Shaping a nanobody against ribosomal protein S8

A site made largely of loops poses a mixed chemical problem: a binder has to cover nonpolar patches while accommodating exposed backbone and nearby charges. Here the target is 30S ribosomal protein S8 from Nanoarchaeota, and the binder is a nanobody. All structures and outcomes below are computed predictions, and none was measured in an assay.

Target sequence: MVDIINDFFSHATNCINVGKREVEFNYYNKLLLNILEKLKEYKFVEEYKTEGKKIIARFSEYFNFGKAIHPRYPVSYKELEKYEKRYLPASGFGILLVSTNKGIKTNEECKREKIGGVLVAVVY

Starting binder: EVQLVESGGGVVQPGGSLRLSCVASRITDSNIYIAWYRQTPGNQRDWLATILGDGEEFYADSVKGRFTVSRDNAKNTVYLQMNSLRPEDTALYYCRDIHHDYWGQGTLVTVSS

In silico complex, binder last:
């Protein structure tokens, strides 16, 4: 089974590394769409749209890297600092994406709202 | 607010099986994420398996292939089926509502001849 999130970020990072900010990907699921909406909120993604089974996303200059996290570790809001130090390049730089029962949240949103979930991705 | 009660622990011989139950009460949302952990004396709790509200399952490498998590939403119950048990599986087993960081009181599993 292909991990759509991992494949998407690998493809996106490859595109960014060769100077392409508009990224086409041949399939998506609901989780990926929810992630893209959160990335748009945080200005890593300028816009995205679907065309049939394709997704087309335009990344801003703030996006440098994305990666899916495996396994999807269960994390409480109290545990997020450990993963921030492990995955983020510096304190306060970048975000962790957490899938919660209230949708996709960032590490800072989870800490503020005192809610946990499963780690999905890192973006910076 | 959420209450979690584990059961099904006991003494079993190596190679045996047990099924643990985690019953959640005071749930207003069937979309809770439940994780199983175990703890040996003097150590931190180790994550074993997670099941999401939609039934998606995740496992730690140490138990993959031997343990299976499942849920019965009609009963608000999550199960941990443990097969091919070994003495090193002896531990206090907990379930956790990872969204709200609530834990059960644990159920003891002892694997010994």
């Amino acid at each position: 089974m292909v991990d759509i999130i991992n494949d998407f970020f690998s493809h996106a990072t490859n595109c960014i590394n060769v100077g392409k900010r508009e990224v086409e990907f041949n399939y998506y699921n609901k989780l990926l769409l929810n992630i893209l909406e959160k990335l748009k909120e945080y200005k890593f993604v300028e816009e995205y749209k679907t065309e049939g089974k394709k997704i087309i996303a335009r990344f801003s200059e703030y996006f440098n890297f994305g990666k899916a996290i495996h396994p999807r570790y269960p994390v409480s809001y109290k545990e997020l600092e450990k993963y921030e130090k492990r995955y983020l390049p510096a304190s306060g730089f970048g975000i962790l994406l957490v899938s919660t029962n209230k949708g996709i949240k960032t590490n800072e949103e989870c800490k503020r709202e005192k809610i946990g979930g499963v780690l999905v991705a890192v973006v910076y | 607010e959420v209450q979690l009660v584990e059961s099904g622990g006991g003494v079993v011989q190596p190679g045996g099986s047990l099924r643990l139950s985690c019953v959640a009460s005071r749930i207003t949302d069937s979309n809770i994420y439940i994780a199983w952990y175990r703890q040996t004396p003097g150590n931190q709790r180790d994550w074993l398996a997670t099941i999401l509200g939609d039934g998606e399952e995740f496992y730690a490498d140490s138990v993959k292939g031997r343990f299976t998590v499942s849920r019965d939403n009609a009963k608000n119950t999550v199960y941990l089926q443990m097969n091919s048990l070994r003495p090193e599986d002896t531990a206090l087993y907990y379930c956790r509502d990872i969204h709200h960081d609530y834990w059960g009181q644990g159920t003891l599993v002892t694997v010994s001849s």

Numbering is sequential along each chain, with no antibody scheme applied. Each design makes replacements in the template, meaning the best binder so far, which is initially the starting sequence.

Design 1 makes I98R in CDR3, where isoleucine rests against target P74 and G117. What is this likely to do to binding?

Result: Likely diminish it greatly. The variant cannot be placed reliably on the target. A long, charged side chain probably suits this small nonpolar patch poorly.

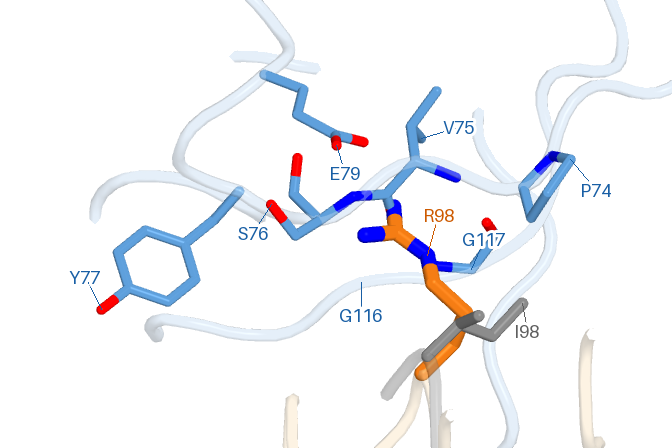
I98R overlaid on the template's pose near target P74 and G117, with the old side chain gray, the new one orange and target residues blue. Here and below, any dashes link polar atoms that lie close in one sampled model; the description keeps to bonds found in a majority of the models.

Design 2 is D29Y+F58Y+D101F. Binder D29 grazes target N101, F58 lies against target R72, and D101 touches target S76 and forms a salt bridge with K78. Should this variant bind worse than the template?

Result: Yes, it is predicted to bind far worse, with no dependable pose. Losing the salt bridge may contribute, but the three replacements cannot be separated.

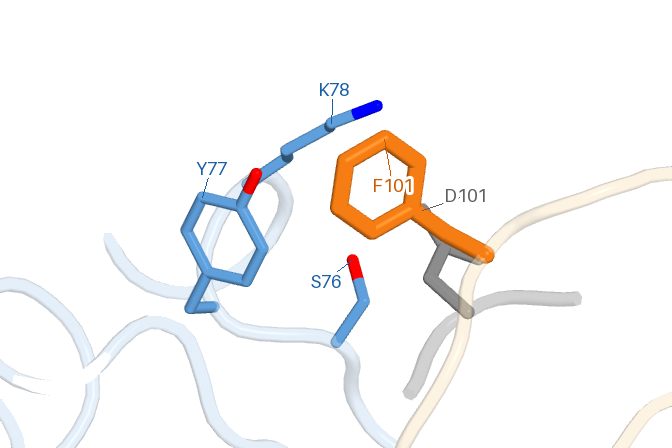
D101F overlaid on the template's pose, near target S76 and K78.

Design 3 makes T50Q in CDR2, where threonine only brushes target P74 and V118. Does this raise, lower or preserve binding?

Result: It sharply lowers predicted binding, and no clear docking emerges. A lightly contacting position may still have little room for a longer polar side chain.

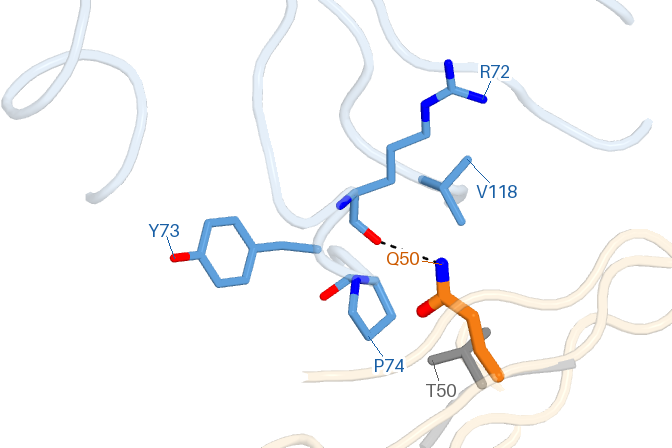
T50Q beside target P74 and V118.

Design 4 is Y33L+F58L+R96L. In CDR1, Y33 covers target T100 and V118. Binder F58 meets target R72, while R96 hydrogen-bonds to target S76 and pairs with E79. Does the combination compromise binding?

Result: Yes, modelled binding is badly compromised and the pose is uncertain. Leucine supplies neither an aromatic face nor a charge, and either loss could matter.

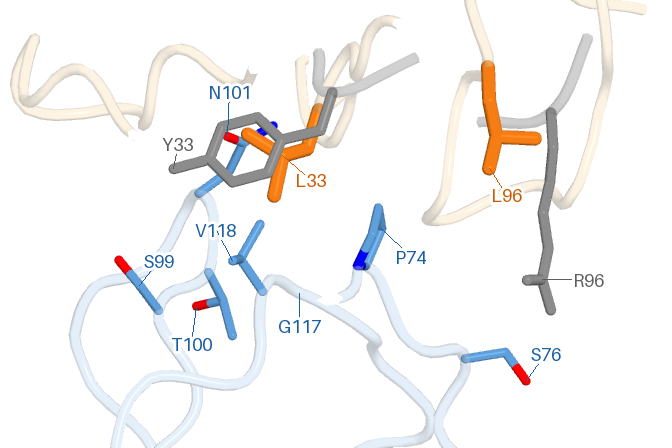
Y33L and R96L with target S76, T100 and V118.

Design 5 is D29E+N31K+I98T. Binder D29 and N31 both skim target N101, and I98 sits on target P74 and G117. Is this variant predicted to bind more strongly?

Result: No, it is predicted to bind much more weakly, without a settled pose. Threonine may be too small and polar at position 98, although the CDR1 replacements could also contribute.

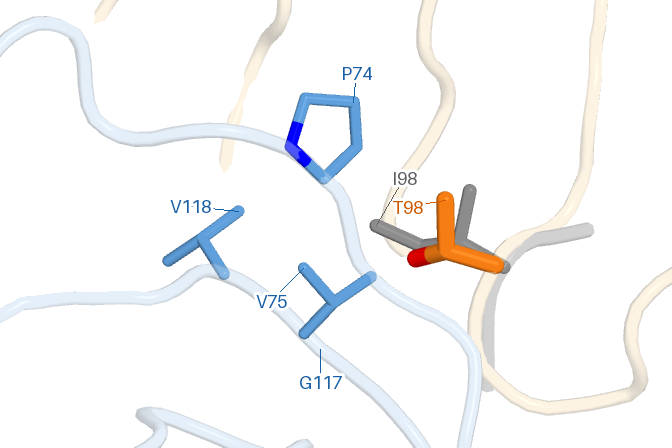
I98T near target P74 and G117.

Design 6 is R96I+I98P+D101N, all in CDR3. R96 and D101 form salt bridges with target E79 and K78, and I98 contacts target P74 and G117. What is the likely effect on binding?

Result: Likely a large loss, with no trustworthy placement. Both charges disappear and proline restricts the backbone, so the loop may lose its shape along with its pairing.

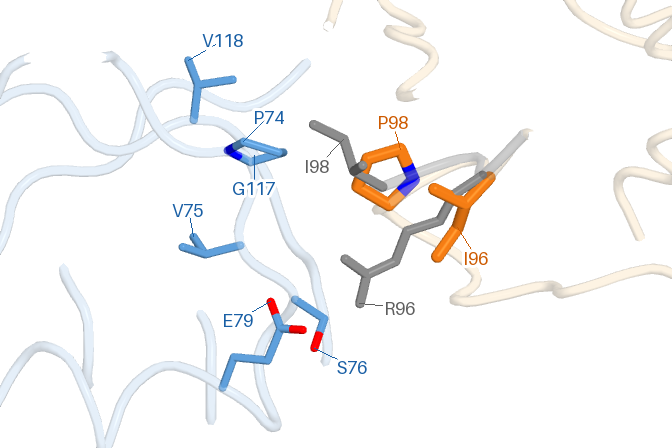
I98P and R96I overlaid on the template's pose, near target P74 and E79.

Design 7 is D29L+Y33G+D101E. Binder D29 lightly touches target N101, Y33 leans on target T100 and V118, and D101 pairs with target K78. Should we expect worse binding than the template's?

Result: Yes, far worse binding is expected, and the geometry is unresolved. Glutamate keeps the charge at 101, but glycine removes the whole ring at 33, a plausible though unisolated cause.

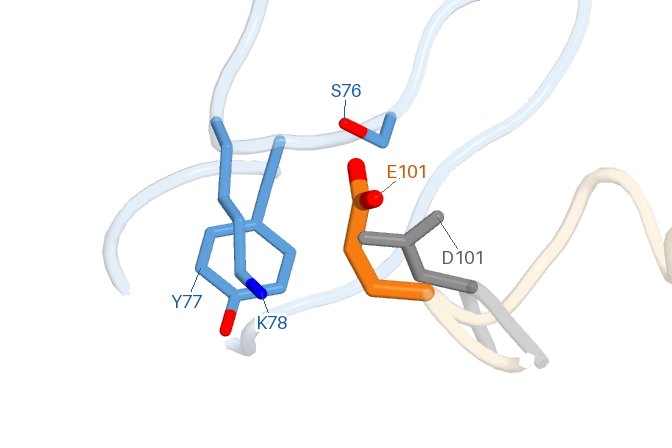
D101E overlaid on the template's pose, beside target S76 and K78.

Design 8 is T50Y+F58K+R96Y. Binder T50 skims target P74 and V118, F58 contacts target R72, and R96 engages target S76 and E79. Is binding raised, lowered or preserved?

Result: It is greatly lowered in the prediction, with no reliable pose. Crowding at 50, a lysine facing an arginine and a missing salt bridge are all possible reasons.

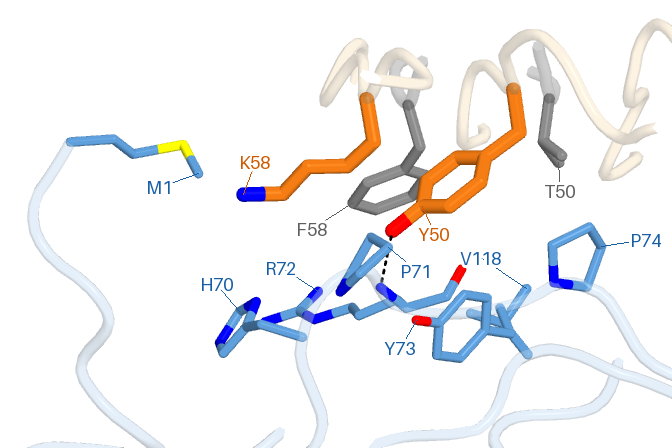
T50Y and F58K near target R72, P74 and V118.

Design 9 is N31K+R96I+D101F. Binder N31 grazes target N101, while R96 and D101 pair with target E79 and K78. Is binding compromised?

Result: Yes, computed binding suffers severely, and no convincing complex forms. Nonpolar side chains would leave both target charges without partners, which may explain the loss.

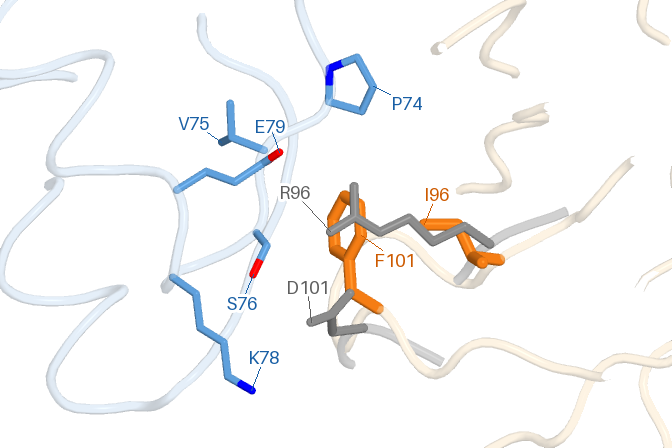
D101F and R96I with target K78 and E79.

Design 10 makes R96Q alone. The arginine hydrogen-bonds to target S76 and forms a salt bridge with E79. Is the variant predicted to bind more strongly?

Result: No, it is predicted to bind more weakly, though the drop is less severe than the earlier ones. Its pose is uncertain. Glutamine can still form hydrogen bonds, which suggests that arginine's charge or reach matters.

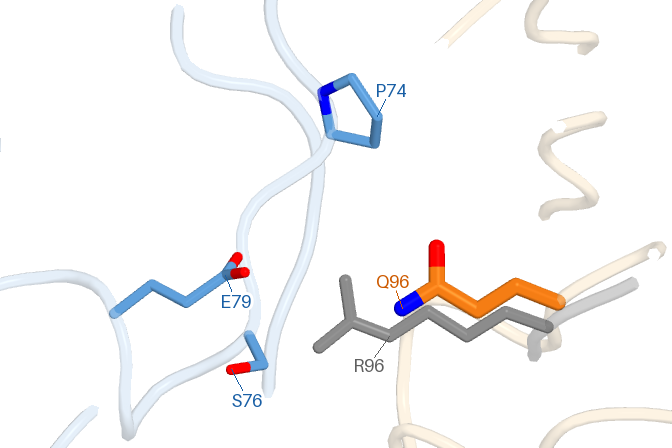
R96Q near target S76 and E79.

Design 11 makes I98A, at the residue covering target P74 and G117. What is this likely to do to binding?

Result: Likely weaken it greatly, leaving no dependable placement. Taken with I98R, this suggests that the position needs both nonpolar character and enough bulk to fill the space.

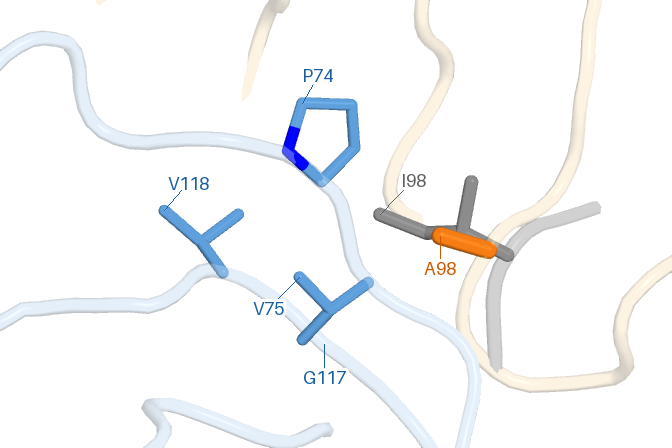
I98A beside target P74 and G117.

Design 12 is Y33P+T50S+F58R. Binder Y33 rests on target T100 and V118, T50 brushes target P74 and V118, and F58 meets target R72. Should it bind worse than the template?

Result: Yes, much worse by prediction, and it cannot be docked with confidence. Proline may distort CDR1, and the new arginine may repel target R72.

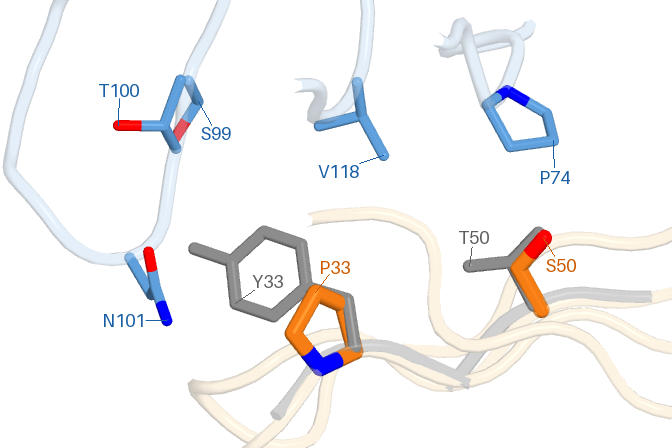
Y33P and T50S overlaid on the template's pose, near target P74, T100 and V118.

Design 13 is I32K+F58Y+H99S. Binder I32 has no persistent target contact, and F58 lies against target R72. Binder H99 touches target T100 and N101, hydrogen-bonds to the backbones of N101 and G116, and also pairs its own backbone with G116. Does the combination raise, lower or preserve binding?

Result: It raises predicted binding, and all three replacements enter the template. Y58 still meets target R72, K32 makes no lasting contact, and binder S99 keeps only the backbone bond to G116. Binder L52 now reaches target V118. The histidine's side-chain contacts appear dispensable, but no single replacement can be credited.

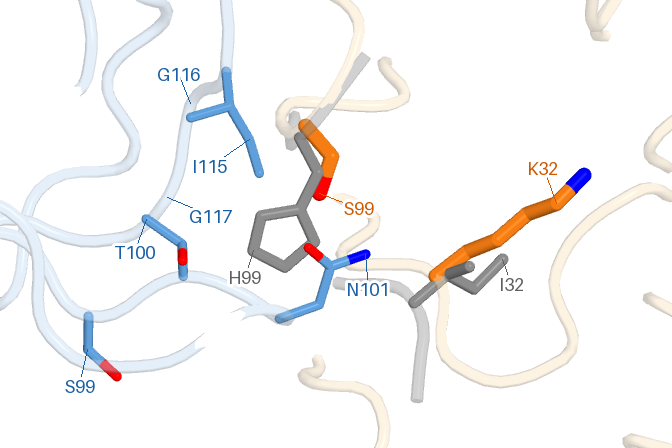
H99S and I32K with target T100, N101 and G116.

Design 14 is Y33R+Y58M+Y59I. Binder Y33 now contacts target T100, N101 and G117 and hydrogen-bonds to the T100 backbone. Y58 rests on target R72, while Y59 has no regular target partner. Is stronger binding predicted?

Result: No, much weaker binding is predicted, with no clear pose. Removing two contacting aromatic rings is a plausible cause.

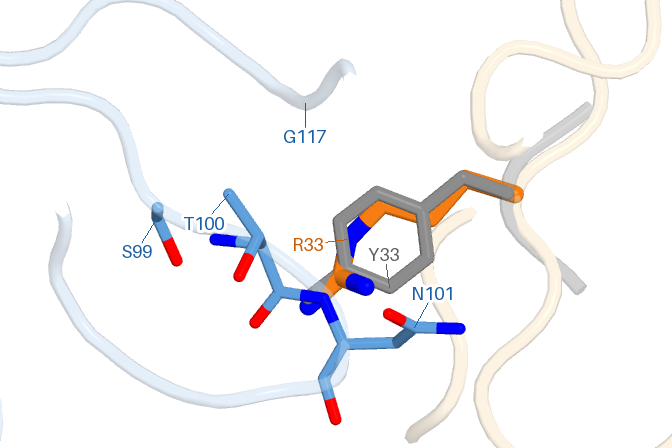
Y33R overlaid on the template's pose, near target T100, N101 and G117.

Design 15 makes H100D, at a CDR3 position with no sustained target contact. Does it compromise binding?

Result: It doesn't; it strengthens modelled binding and joins the template. D100 also stays clear of the target. The hydrogen bond to target N101 passes from binder D29 to N31, but these contacts do not clearly explain the gain.

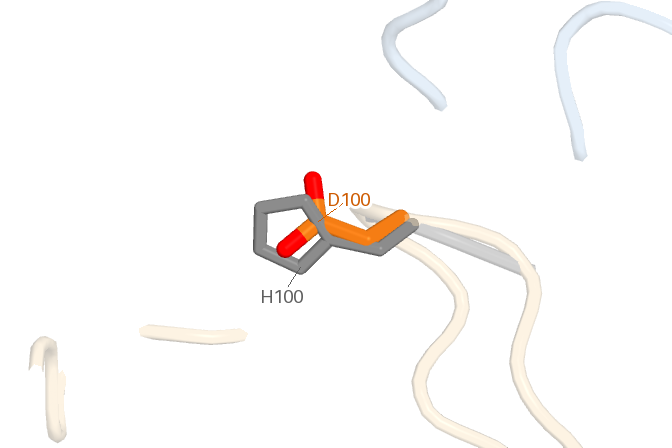
H100D, with no target residue near enough to be drawn.

Design 16 is Y33K+T50S+S99G. Binder Y33 spans target S99, T100, N101, G117 and V118, hydrogen-bonding to S99 and the T100 backbone. Binder T50 grazes target P74 and V118, and the binder's own S99 pairs backbones with target G116. What is likely to happen to binding?

Result: It likely falls steeply, and no reliable pose is found. Lysine lacks the ring's broad face, and glycine may loosen CDR3.

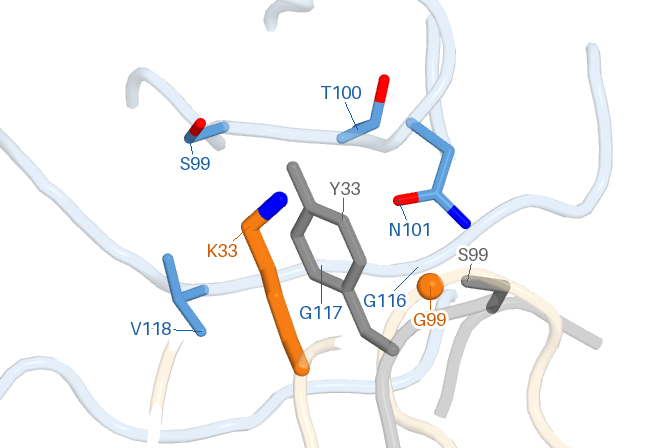
Y33K and S99G near target T100, G116 and V118.

Design 17 is K32S+Y33F+D100H. Binder K32 skims target N101, D100 has no stable contact, and Y33 covers the patch around target T100 and V118, hydrogen-bonding to target S99 and the T100 backbone. Should this variant bind worse than the template?

Result: No, it is predicted to bind better and becomes the template, with histidine restored at 100. F33 keeps the same packing without the hydrogen bonds, S32 only brushes target N101, and H100 has no steady partner. The ring seems to matter more than its hydroxyl, though the gain belongs to the three replacements together.

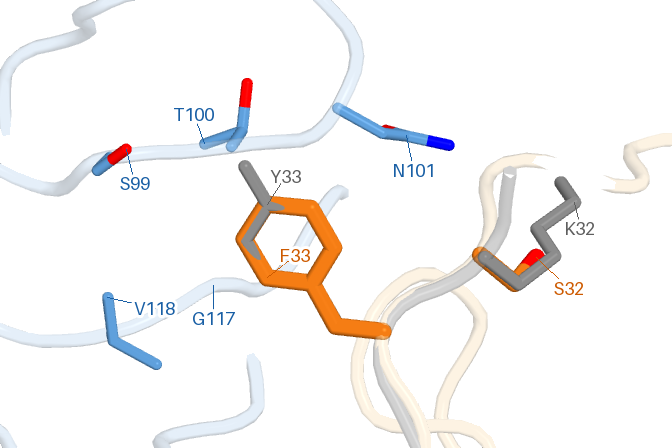
Y33F and K32S with target S99, T100, N101 and V118.

Design 18 is D29L+S32K+F33Y. In this template, binder D29 hydrogen-bonds to target N101, S32 grazes that residue, and F33 covers the patch around target T100 and V118. Is binding raised, lowered or preserved?

Result: Predicted binding is greatly lowered. Y33 regains its hydrogen bonds and K32 still skims target N101, but L29 loses contact. That lost polar link may be part of the cost.

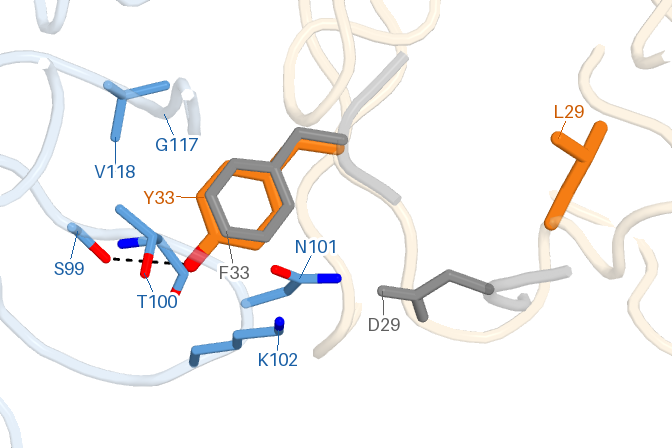
F33Y and D29L near target S99, T100 and N101.

Design 19 is D29L+F33Y+H100D. Binder D29 bonds to target N101, F33 lies across the same patch, and H100 has no consistent contact. Is this variant predicted to bind more strongly?

Result: No, it is predicted to bind more weakly, though by less than design 18. Again L29 loses contact and Y33 recovers its hydrogen bonds. D100 stays clear, and binder N31 gains a backbone hydrogen bond to target N101. The added bonds apparently fail to compensate, but the effects of D29L and F33Y cannot be separated.

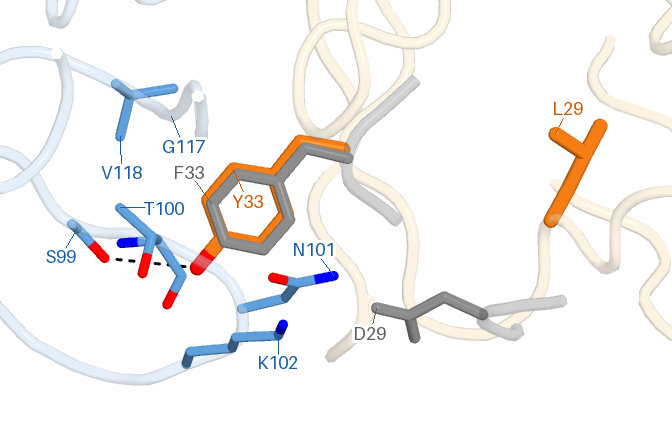
F33Y and D29L beside target T100, N101 and V118.

The best binder overall is design 17, which differs from the start by I32S+Y33F+F58Y+H99S. It is predicted to bind far better than the starting nanobody, with moderate confidence in the modelled interface.

Final binder: EVQLVESGGGVVQPGGSLRLSCVASRITDSNSFIAWYRQTPGNQRDWLATILGDGEEYYADSVKGRFTVSRDNAKNTVYLQMNSLRPEDTALYYCRDISHDYWGQGTLVTVSS

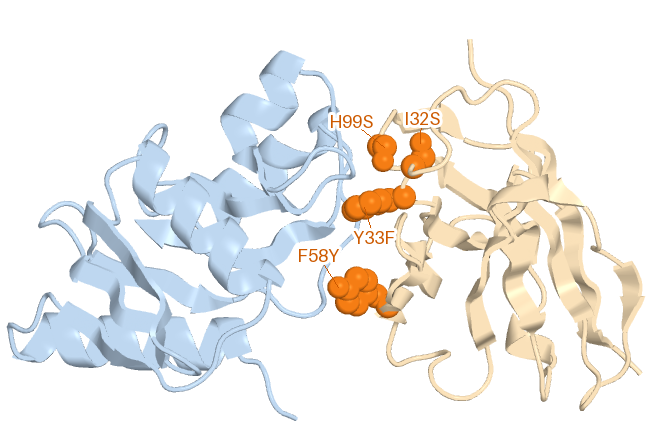
The whole final complex, with the target pale blue, the binder pale orange and side chains that differ from the start as orange spheres.

The predictions favor a binder that covers the target's prolines and nearby loops with nonpolar side chains. Binder I98, A35 and W47 gather around target P74, while F33 and L52 cover target V118. Position 98 does best with isoleucine among the residues tried. The favored designs all keep aromatic rings at 33 and 58, and in the final model Y58 both rests on and hydrogen-bonds to target R72.

Around this core, the predictions favor matched polar partners: binder R96 with target S76 and E79, binder D101 with target K78, and binder D29 with target N101. Of these, only R96 was tested alone. Binder position 99 holds target G116 through its backbone, so a small serine can serve.

They argue against arginine or alanine at 98, and against glutamine at 50 or 96. Combinations that remove the aromatic rings or salt bridges also fare poorly, and extra hydrogen bonds are no guarantee of better predicted binding.